Client: The target is a DUF192 domain-containing protein from Sphingomonadales, with this sequence: MLACSPPAPAQNASTDNATAAESGAQTGLREVPLTIRSSNGTHRFTVEVAATPEQQERGLMFRKSIAGDRGMIFPYDPPADVSFWMKNTWIPLDIIFIRSDGTIVRITHAEAMDLTPLPAGEPVAAVLEIRAGRAAELGIKEGDVASWTH

The starting minibinder is: QPIPADEPQFDSPEEMIEWVKEEGEEAAKEEDLDFELILDLLQYMLHAPDSELVLVYYQRFKEAFQSVEDPKLKERGEVAFSFFEKKYGIKLR

A model of the two together, with the target as the first chain:
Amino acid sequence: MLACSPPAPAQNASTDNATAAESGAQTGLREVPLTIRSSNGTHRFTVEVAATPEQQERGLMFRKSIAGDRGMIFPYDPPADVSFWMKNTWIPLDIIFIRSDGTIVRITHAEAMDLTPLPAGEPVAAVLEIRAGRAAELGIKEGDVASWTH
Amino acid sequence: QPIPADEPQFDSPEEMIEWVKEEGEEAAKEEDLDFELILDLLQYMLHAPDSELVLVYYQRFKEAFQSVEDPKLKERGEVAFSFFEKKYGIKLR
Repeated sequence: MLACSPPAPAQNASTDNATAAESGAQTGLREVPLTIRSSNGTHRFTVEVAATPEQQERGLMFRKSIAGDRGMIFPYDPPADVSFWMKNTWIPLDIIFIRSDGTIVRITHAEAMDLTPLPAGEPVAAVLEIRAGRAAELGIKEGDVASWTH
Repeated sequence: QPIPADEPQFDSPEEMIEWVKEEGEEAAKEEDLDFELILDLLQYMLHAPDSELVLVYYQRFKEAFQSVEDPKLKERGEVAFSFFEKKYGIKLR
């Protein structure tokens, strides 16, 4: 059976923007494609770019959900040894630390609202945040190569 | 998101709890309550070791939040309190 309940009207993207503004989540960030080359194939995301210090501090705070093909990329030029946390972040995330050559060096599961520091452990050129568990669902692993337009 | 460089740092859990006490007392005294600060303190309290002090500030902040009219702050408060209540088994009053 394809559906067990009455059909609901489809919601459009404008509802998501209004909901984000109501909760205080940031909107209007630049979006770019990002790919991850894994042993089992290439995985594609559309990611918001947290380029400015203000955008990085806000990150994915106050988001109620994030689609499985979306995320946020936090670039560092020059590469930096940063620590991340989940302050004001209502949804759990996979936090993916990326070297300047695109190599994924660490994938960390992060619980919603958890202030435990999550260090990169070495200088990284970017950190990618995606929906928790998504890396495992797609078979994305440390050593895979991420690529995106900066 | 990255931890800001100017985020408070504590040498021990006891120092963090004392900082929360001091900031919480100042926040409760202000005529125009700083709800964003109160929400930050709740998260530090959620992260702190269990104590009776945590429950005292939970009650104070929940009472203070009854006056919030801003929908953004109201929802942020509801979410923060729900995480707190889930951890400590506290019912709404």

Where do they meet?

Consultant: The binder's N-terminal loop lies along target residues Ser83 to Trp85. Its second helix faces the target's Lys87, Asn88, Met113 and Leu115, and its fourth reaches Phe62, Lys64 and Trp90. All structures and binding effects here are computed rather than measured, so they may be mistaken.

Client: In the binder, is isoleucine 3 to leucine, with lysine 72 to glycine, a neutral change?

Consultant: Yes, predicted neutral. Leu3 loses contact with the target's Phe84 but keeps the backbone hydrogen bond to Ser83 and the packing against Trp85 and Pro117. Gly72 gives up touching the target's Gly24, apparently at little cost. The starting design stays.

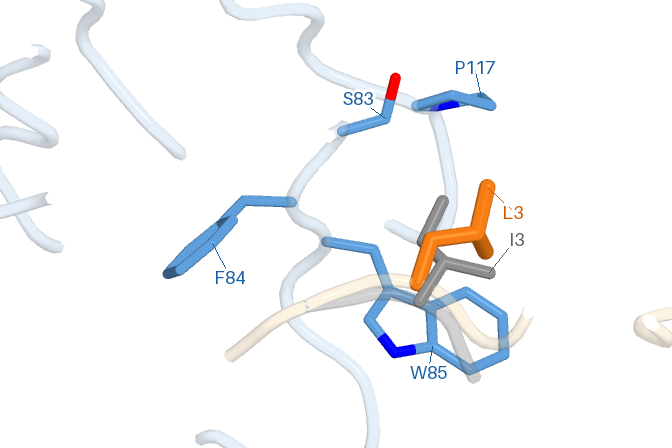
Isoleucine 3 to leucine by Ser83, Phe84, Trp85 and Pro117, with the old side chain gray, the new orange and target residues blue. Dashes in these pictures mark polar contacts in a single prediction; the text goes by what most predictions agree on, which may be fewer bonds.

Client: Would isoleucine 3 to glutamine, with arginine 76 to methionine, compromise the hold on the target?

Consultant: Yes, severely in the prediction, which finds no reliable pose. Glutamine puts a polar group where Ile3 meets the target's Phe84, Trp85 and Pro117, while methionine replaces an arginine lying against Phe62 and Trp90. Either could be responsible.

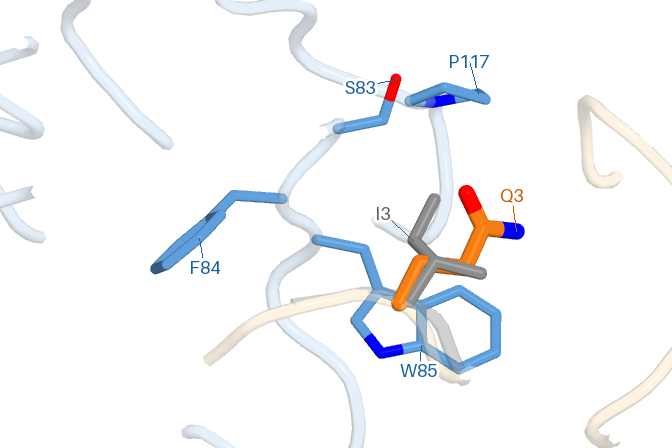
Isoleucine 3 to glutamine near the target's Ser83, Phe84, Trp85 and Pro117.

Client: How does glutamine 1 to tyrosine, with aspartate 40 to glutamine, look for binding?

Consultant: Unremarkable, with predicted binding about unchanged. Tyr1 loses hydrogen bonds to the target's Lys87 and Thr89, but keeps those from its backbone to Trp85 and Glu129 and adds packing against Glu57. Gln40, in the second helix, gives up the salt bridge to Lys87. Neither edit is kept.

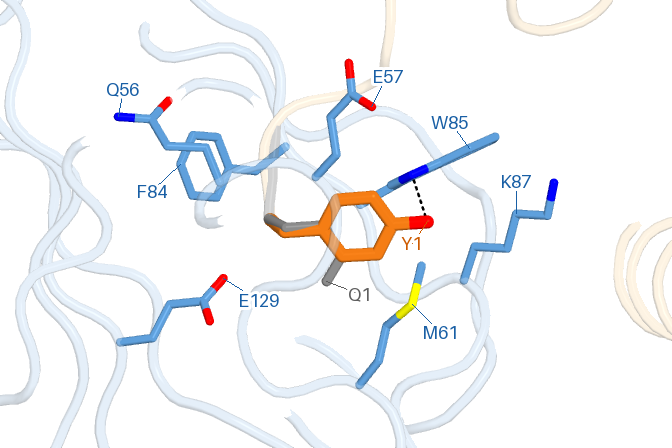
Glutamine 1 to tyrosine among the target's Glu57, Met61, Trp85, Lys87 and Glu129.

Client: Would proline 71 to lysine, with glutamate 75 to tyrosine, disrupt binding?

Consultant: Yes, modelled binding is badly disrupted, leaving no trustworthy pose. Both sit in the fourth helix. Glu75 pairs with the target's Lys64 and rests on Trp90, and tyrosine cannot supply that charge. Pro71 has no steady target contact, but may shape the helix.

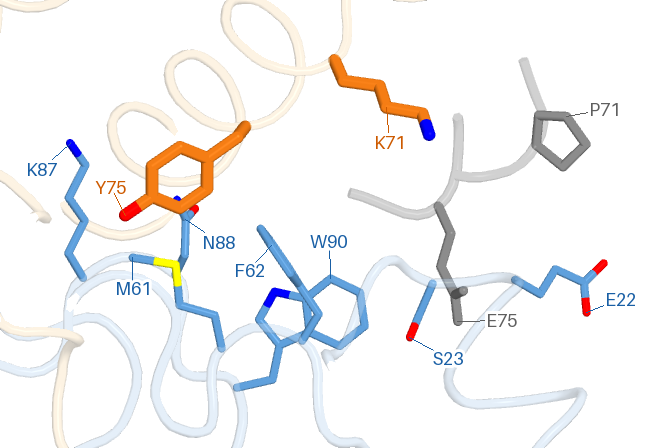
Glutamate 75 to tyrosine and proline 71 to lysine, laid onto the earlier pose near the target's Phe62 and Trp90.

Client: Is proline 2 to methionine, with tyrosine 44 to methionine, an improvement?

Consultant: No, it is a large predicted step backward, with the binder's placement uncertain. Pro2 fits against the target's Gln56, Phe74 and Phe84, and Tyr44 against Leu115. Trading two rings for flexible chains may loosen both contacts.

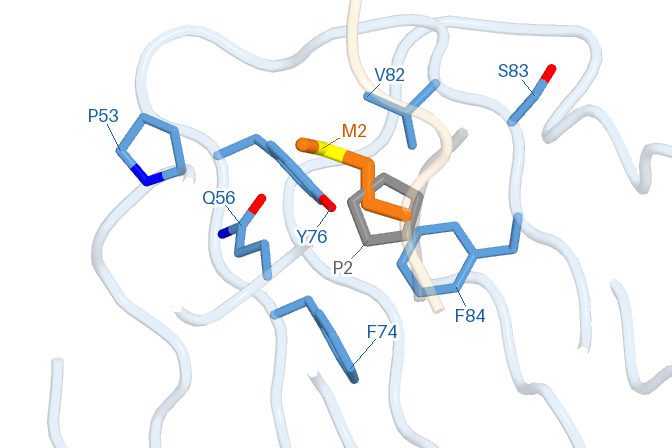
Proline 2 to methionine near the target's Gln56, Phe74 and Phe84.

Client: What does lysine 72 to proline, with arginine 76 to proline, do to affinity?

Consultant: It sharply reduces predicted affinity, and no convincing pose emerges. Proline lacks the backbone hydrogen a helix needs, so two may distort the fourth helix. Arg76's contact with the target's Phe62 and Trp90 is also at stake.

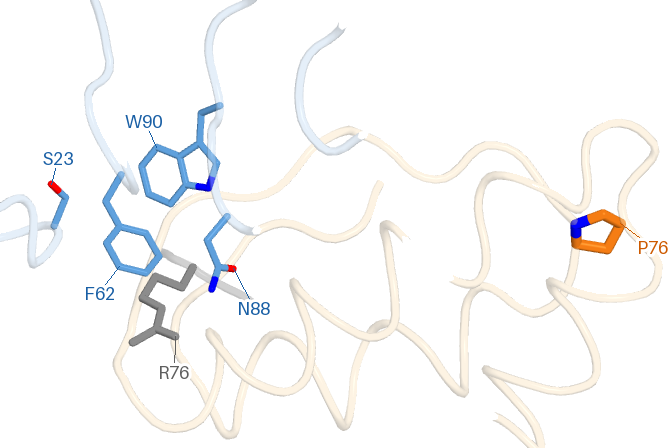
Arginine 76 to proline, laid onto the earlier pose near the target's Ser23, Phe62 and Trp90.

Client: Is glutamate 7 to alanine, with histidine 47 to glutamine, neutral?

Consultant: No, it is predicted to be beneficial. Ala7 still touches the target's Trp85 but loses the salt bridge to Lys87. Gln47, in the second helix, keeps Leu115 and loses Thr116. These contacts don't explain the gain. Both edits carry forward into the best design so far.

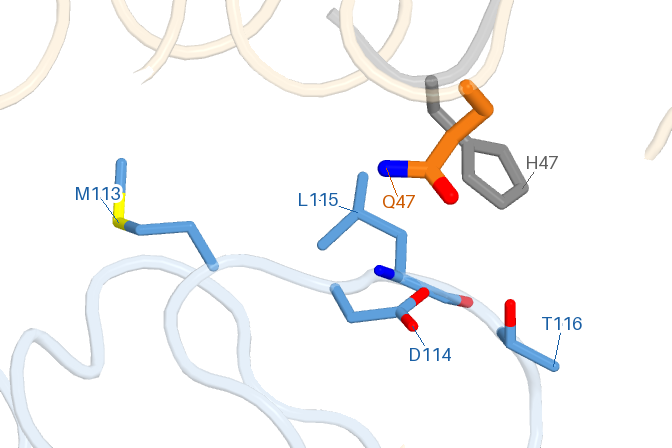
Histidine 47 to glutamine beside the target's Met113, Asp114, Leu115 and Thr116.

Client: Would glutamine 43 to phenylalanine, with tyrosine 44 to leucine, weaken the hold?

Consultant: Yes, the modelled hold weakens greatly. Phe43 touches the target's Met113 and Leu115 but cannot make Gln43's hydrogen bonds to Asn88. Leu44 only grazes Leu115, whereas Tyr44 rests on both it and Trp85. The second helix probably loses polar anchoring and packing together.

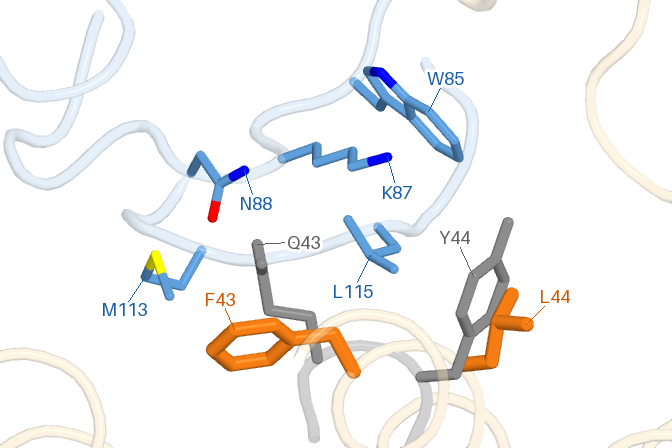
Glutamine 43 to phenylalanine and tyrosine 44 to leucine, by the target's Trp85, Asn88, Met113 and Leu115.

Client: How does aspartate 40 to glutamate, with alanine 80 to glycine, look?

Consultant: Much the same in predicted binding. The longer Glu40 preserves the salt bridge to the target's Lys87, and position 80 only brushes Met113 either way. Elsewhere, Gln47 gains a hydrogen bond to Thr116's backbone while Tyr44 leaves Trp85. Neither edit is kept.

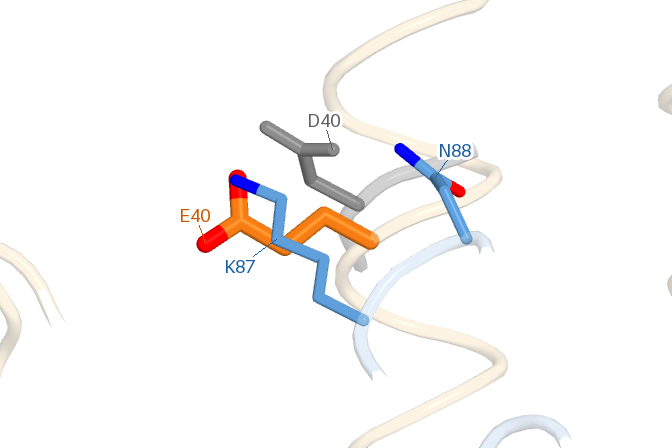
Aspartate 40 to glutamate beside the target's Lys87 and Asn88.

Client: Would glutamine 47 to arginine, with phenylalanine 83 to glutamine, disrupt binding?

Consultant: Yes, heavily, according to the prediction. Gln47 lies against the target's Leu115, and the binder's Phe83 against Ala112 and Met113. Neither replacement holds a steady contact, and Tyr44 loses Trp85. A charge and a polar amide may suit this greasy patch poorly.

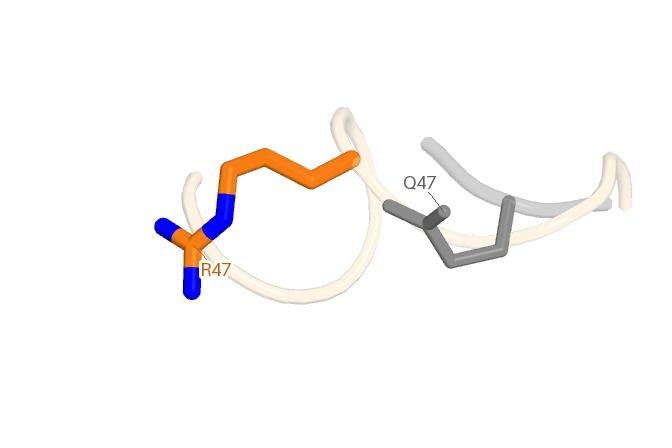
Glutamine 47 to arginine, with the old binder laid onto the new pose and no target residue close enough to draw.

Client: Is leucine 39 to isoleucine, with glutamine 43 to asparagine, an improvement over the best design so far?

Consultant: Yes, a predicted improvement. Asn43 keeps both hydrogen bonds to the target's Asn88 and now packs against Lys87 in place of Met113 and Leu115. Ile39 just grazes Asn88. The binder's Leu46 and Gln47 gain contacts with Met113, so the shorter amide may let the helix settle closer, though neither edit is tested alone. Both carry forward.

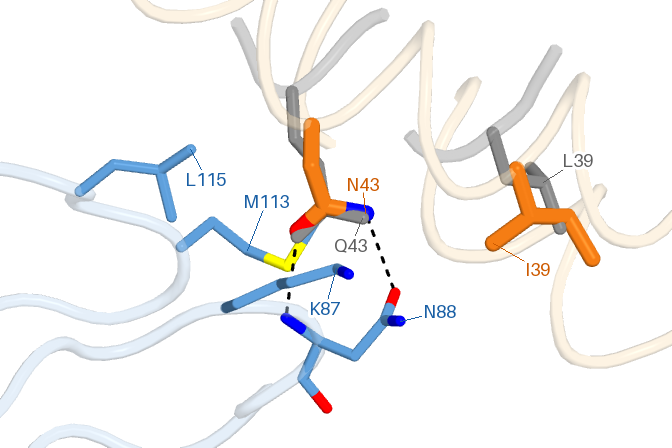
Glutamine 43 to asparagine and leucine 39 to isoleucine, by the target's Lys87, Asn88, Met113 and Leu115.

Client: What does glutamine 1 to glycine, with proline 2 to arginine, do to affinity?

Consultant: It leaves predicted affinity about where it is. Gly1 sheds the side-chain contacts but keeps its backbone bonds to the target's Trp85 and Glu129. Arg2 loses Phe74, hydrogen-bonds to Gln56 and lies along Tyr76, Val82 and Phe84. The best design so far stands.

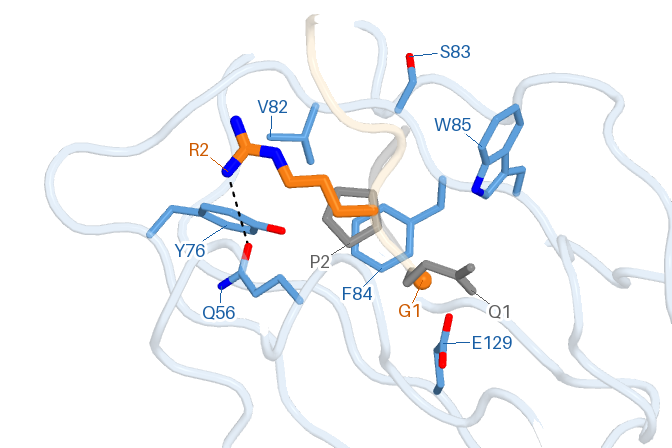
Glutamine 1 to glycine and proline 2 to arginine, by the target's Gln56, Tyr76, Phe84, Trp85 and Glu129.

Client: Is glutamine 1 to glycine neutral when paired with isoleucine 17 to valine?

Consultant: Yes, neutral in the model, and not adopted. Position 17, in the first helix, has no steady target contact either way. Gly1 keeps the same backbone bonds without Arg2's help, suggesting that the backbone matters most at position 1.

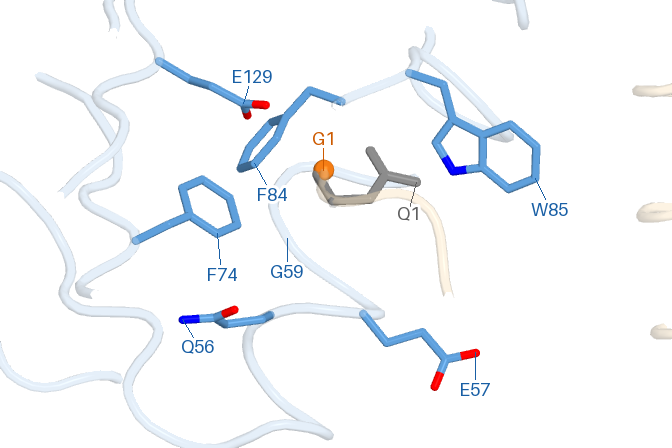
Glutamine 1 to glycine near the target's Phe74, Trp85 and Glu129.

Client: Would glutamate 75 to histidine, with phenylalanine 83 to methionine, compromise the hold?

Consultant: Yes, the predicted hold is weaker. His75 still touches the target's Trp90, but its link to Lys64 drops from a salt bridge to a hydrogen bond. Met83 keeps Trp90 and Met113 but loses Ala112. Either loss could account for it.

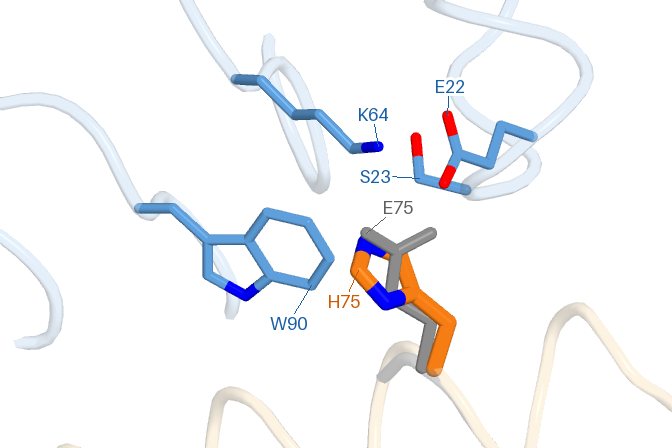
Glutamate 75 to histidine by the target's Ser23, Lys64 and Trp90.

Client: How does proline 4 to methionine, with alanine 80 to glycine, look?

Consultant: Unremarkable, with computed binding on par, so it is not kept. Met4 trades the target's Trp85 for Glu57, and the binder's Asp6 comes near that like-charged glutamate. Gly80 loses only a faint touch on Met113.

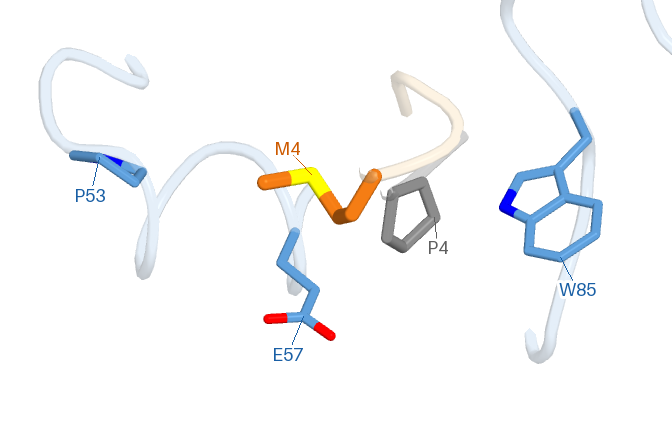
Proline 4 to methionine near the target's Pro53, Glu57 and Trp85.

Client: Which design is best overall?

Consultant: The predictions favor the one combining glutamate 7 to alanine, leucine 39 to isoleucine, glutamine 43 to asparagine and histidine 47 to glutamine, whose interface is modelled with confidence: QPIPADAPQFDSPEEMIEWVKEEGEEAAKEEDLDFELIIDLLNYMLQAPDSELVLVYYQRFKEAFQSVEDPKLKERGEVAFSFFEKKYGIKLR

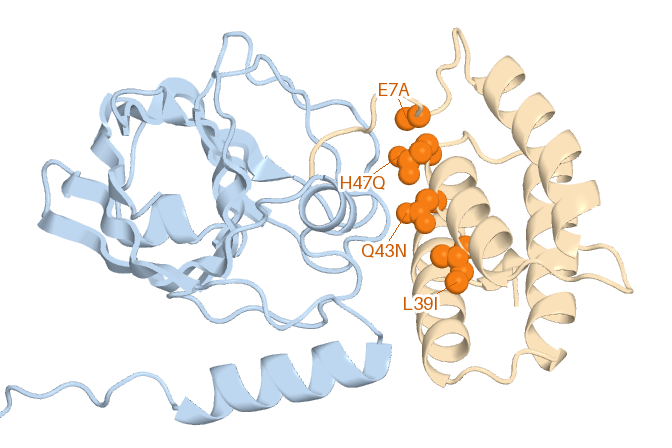
The final complex, with the target pale blue, the binder pale orange and the changed side chains as orange spheres.

Client: What does this target want from a binder?

Consultant: The predictions favor an N-terminal loop whose backbone bonds to the target's Ser83, Trp85 and Glu129, with a branched hydrophobic residue at position 3. Positions 1, 2 and 4 allow some variety.

In the binder's second helix, they favor an amide at 43 for the target's Asn88, tyrosine at 44 for Trp85 and Leu115, and glutamine at 47 beside Leu115. Salt bridges to Lys87 seem individually dispensable. In the fourth helix, they favor Glu75 for the target's Lys64, Arg76 against Phe62 and Trp90, and Phe83 over Ala112 and Met113.

They disfavor prolines within that helix, glutamine at 3 or 83, arginine at 47, phenylalanine at 43, and losing Tyr44's ring or Glu75's charge. Because every edit comes paired with another, these preferences remain inferences.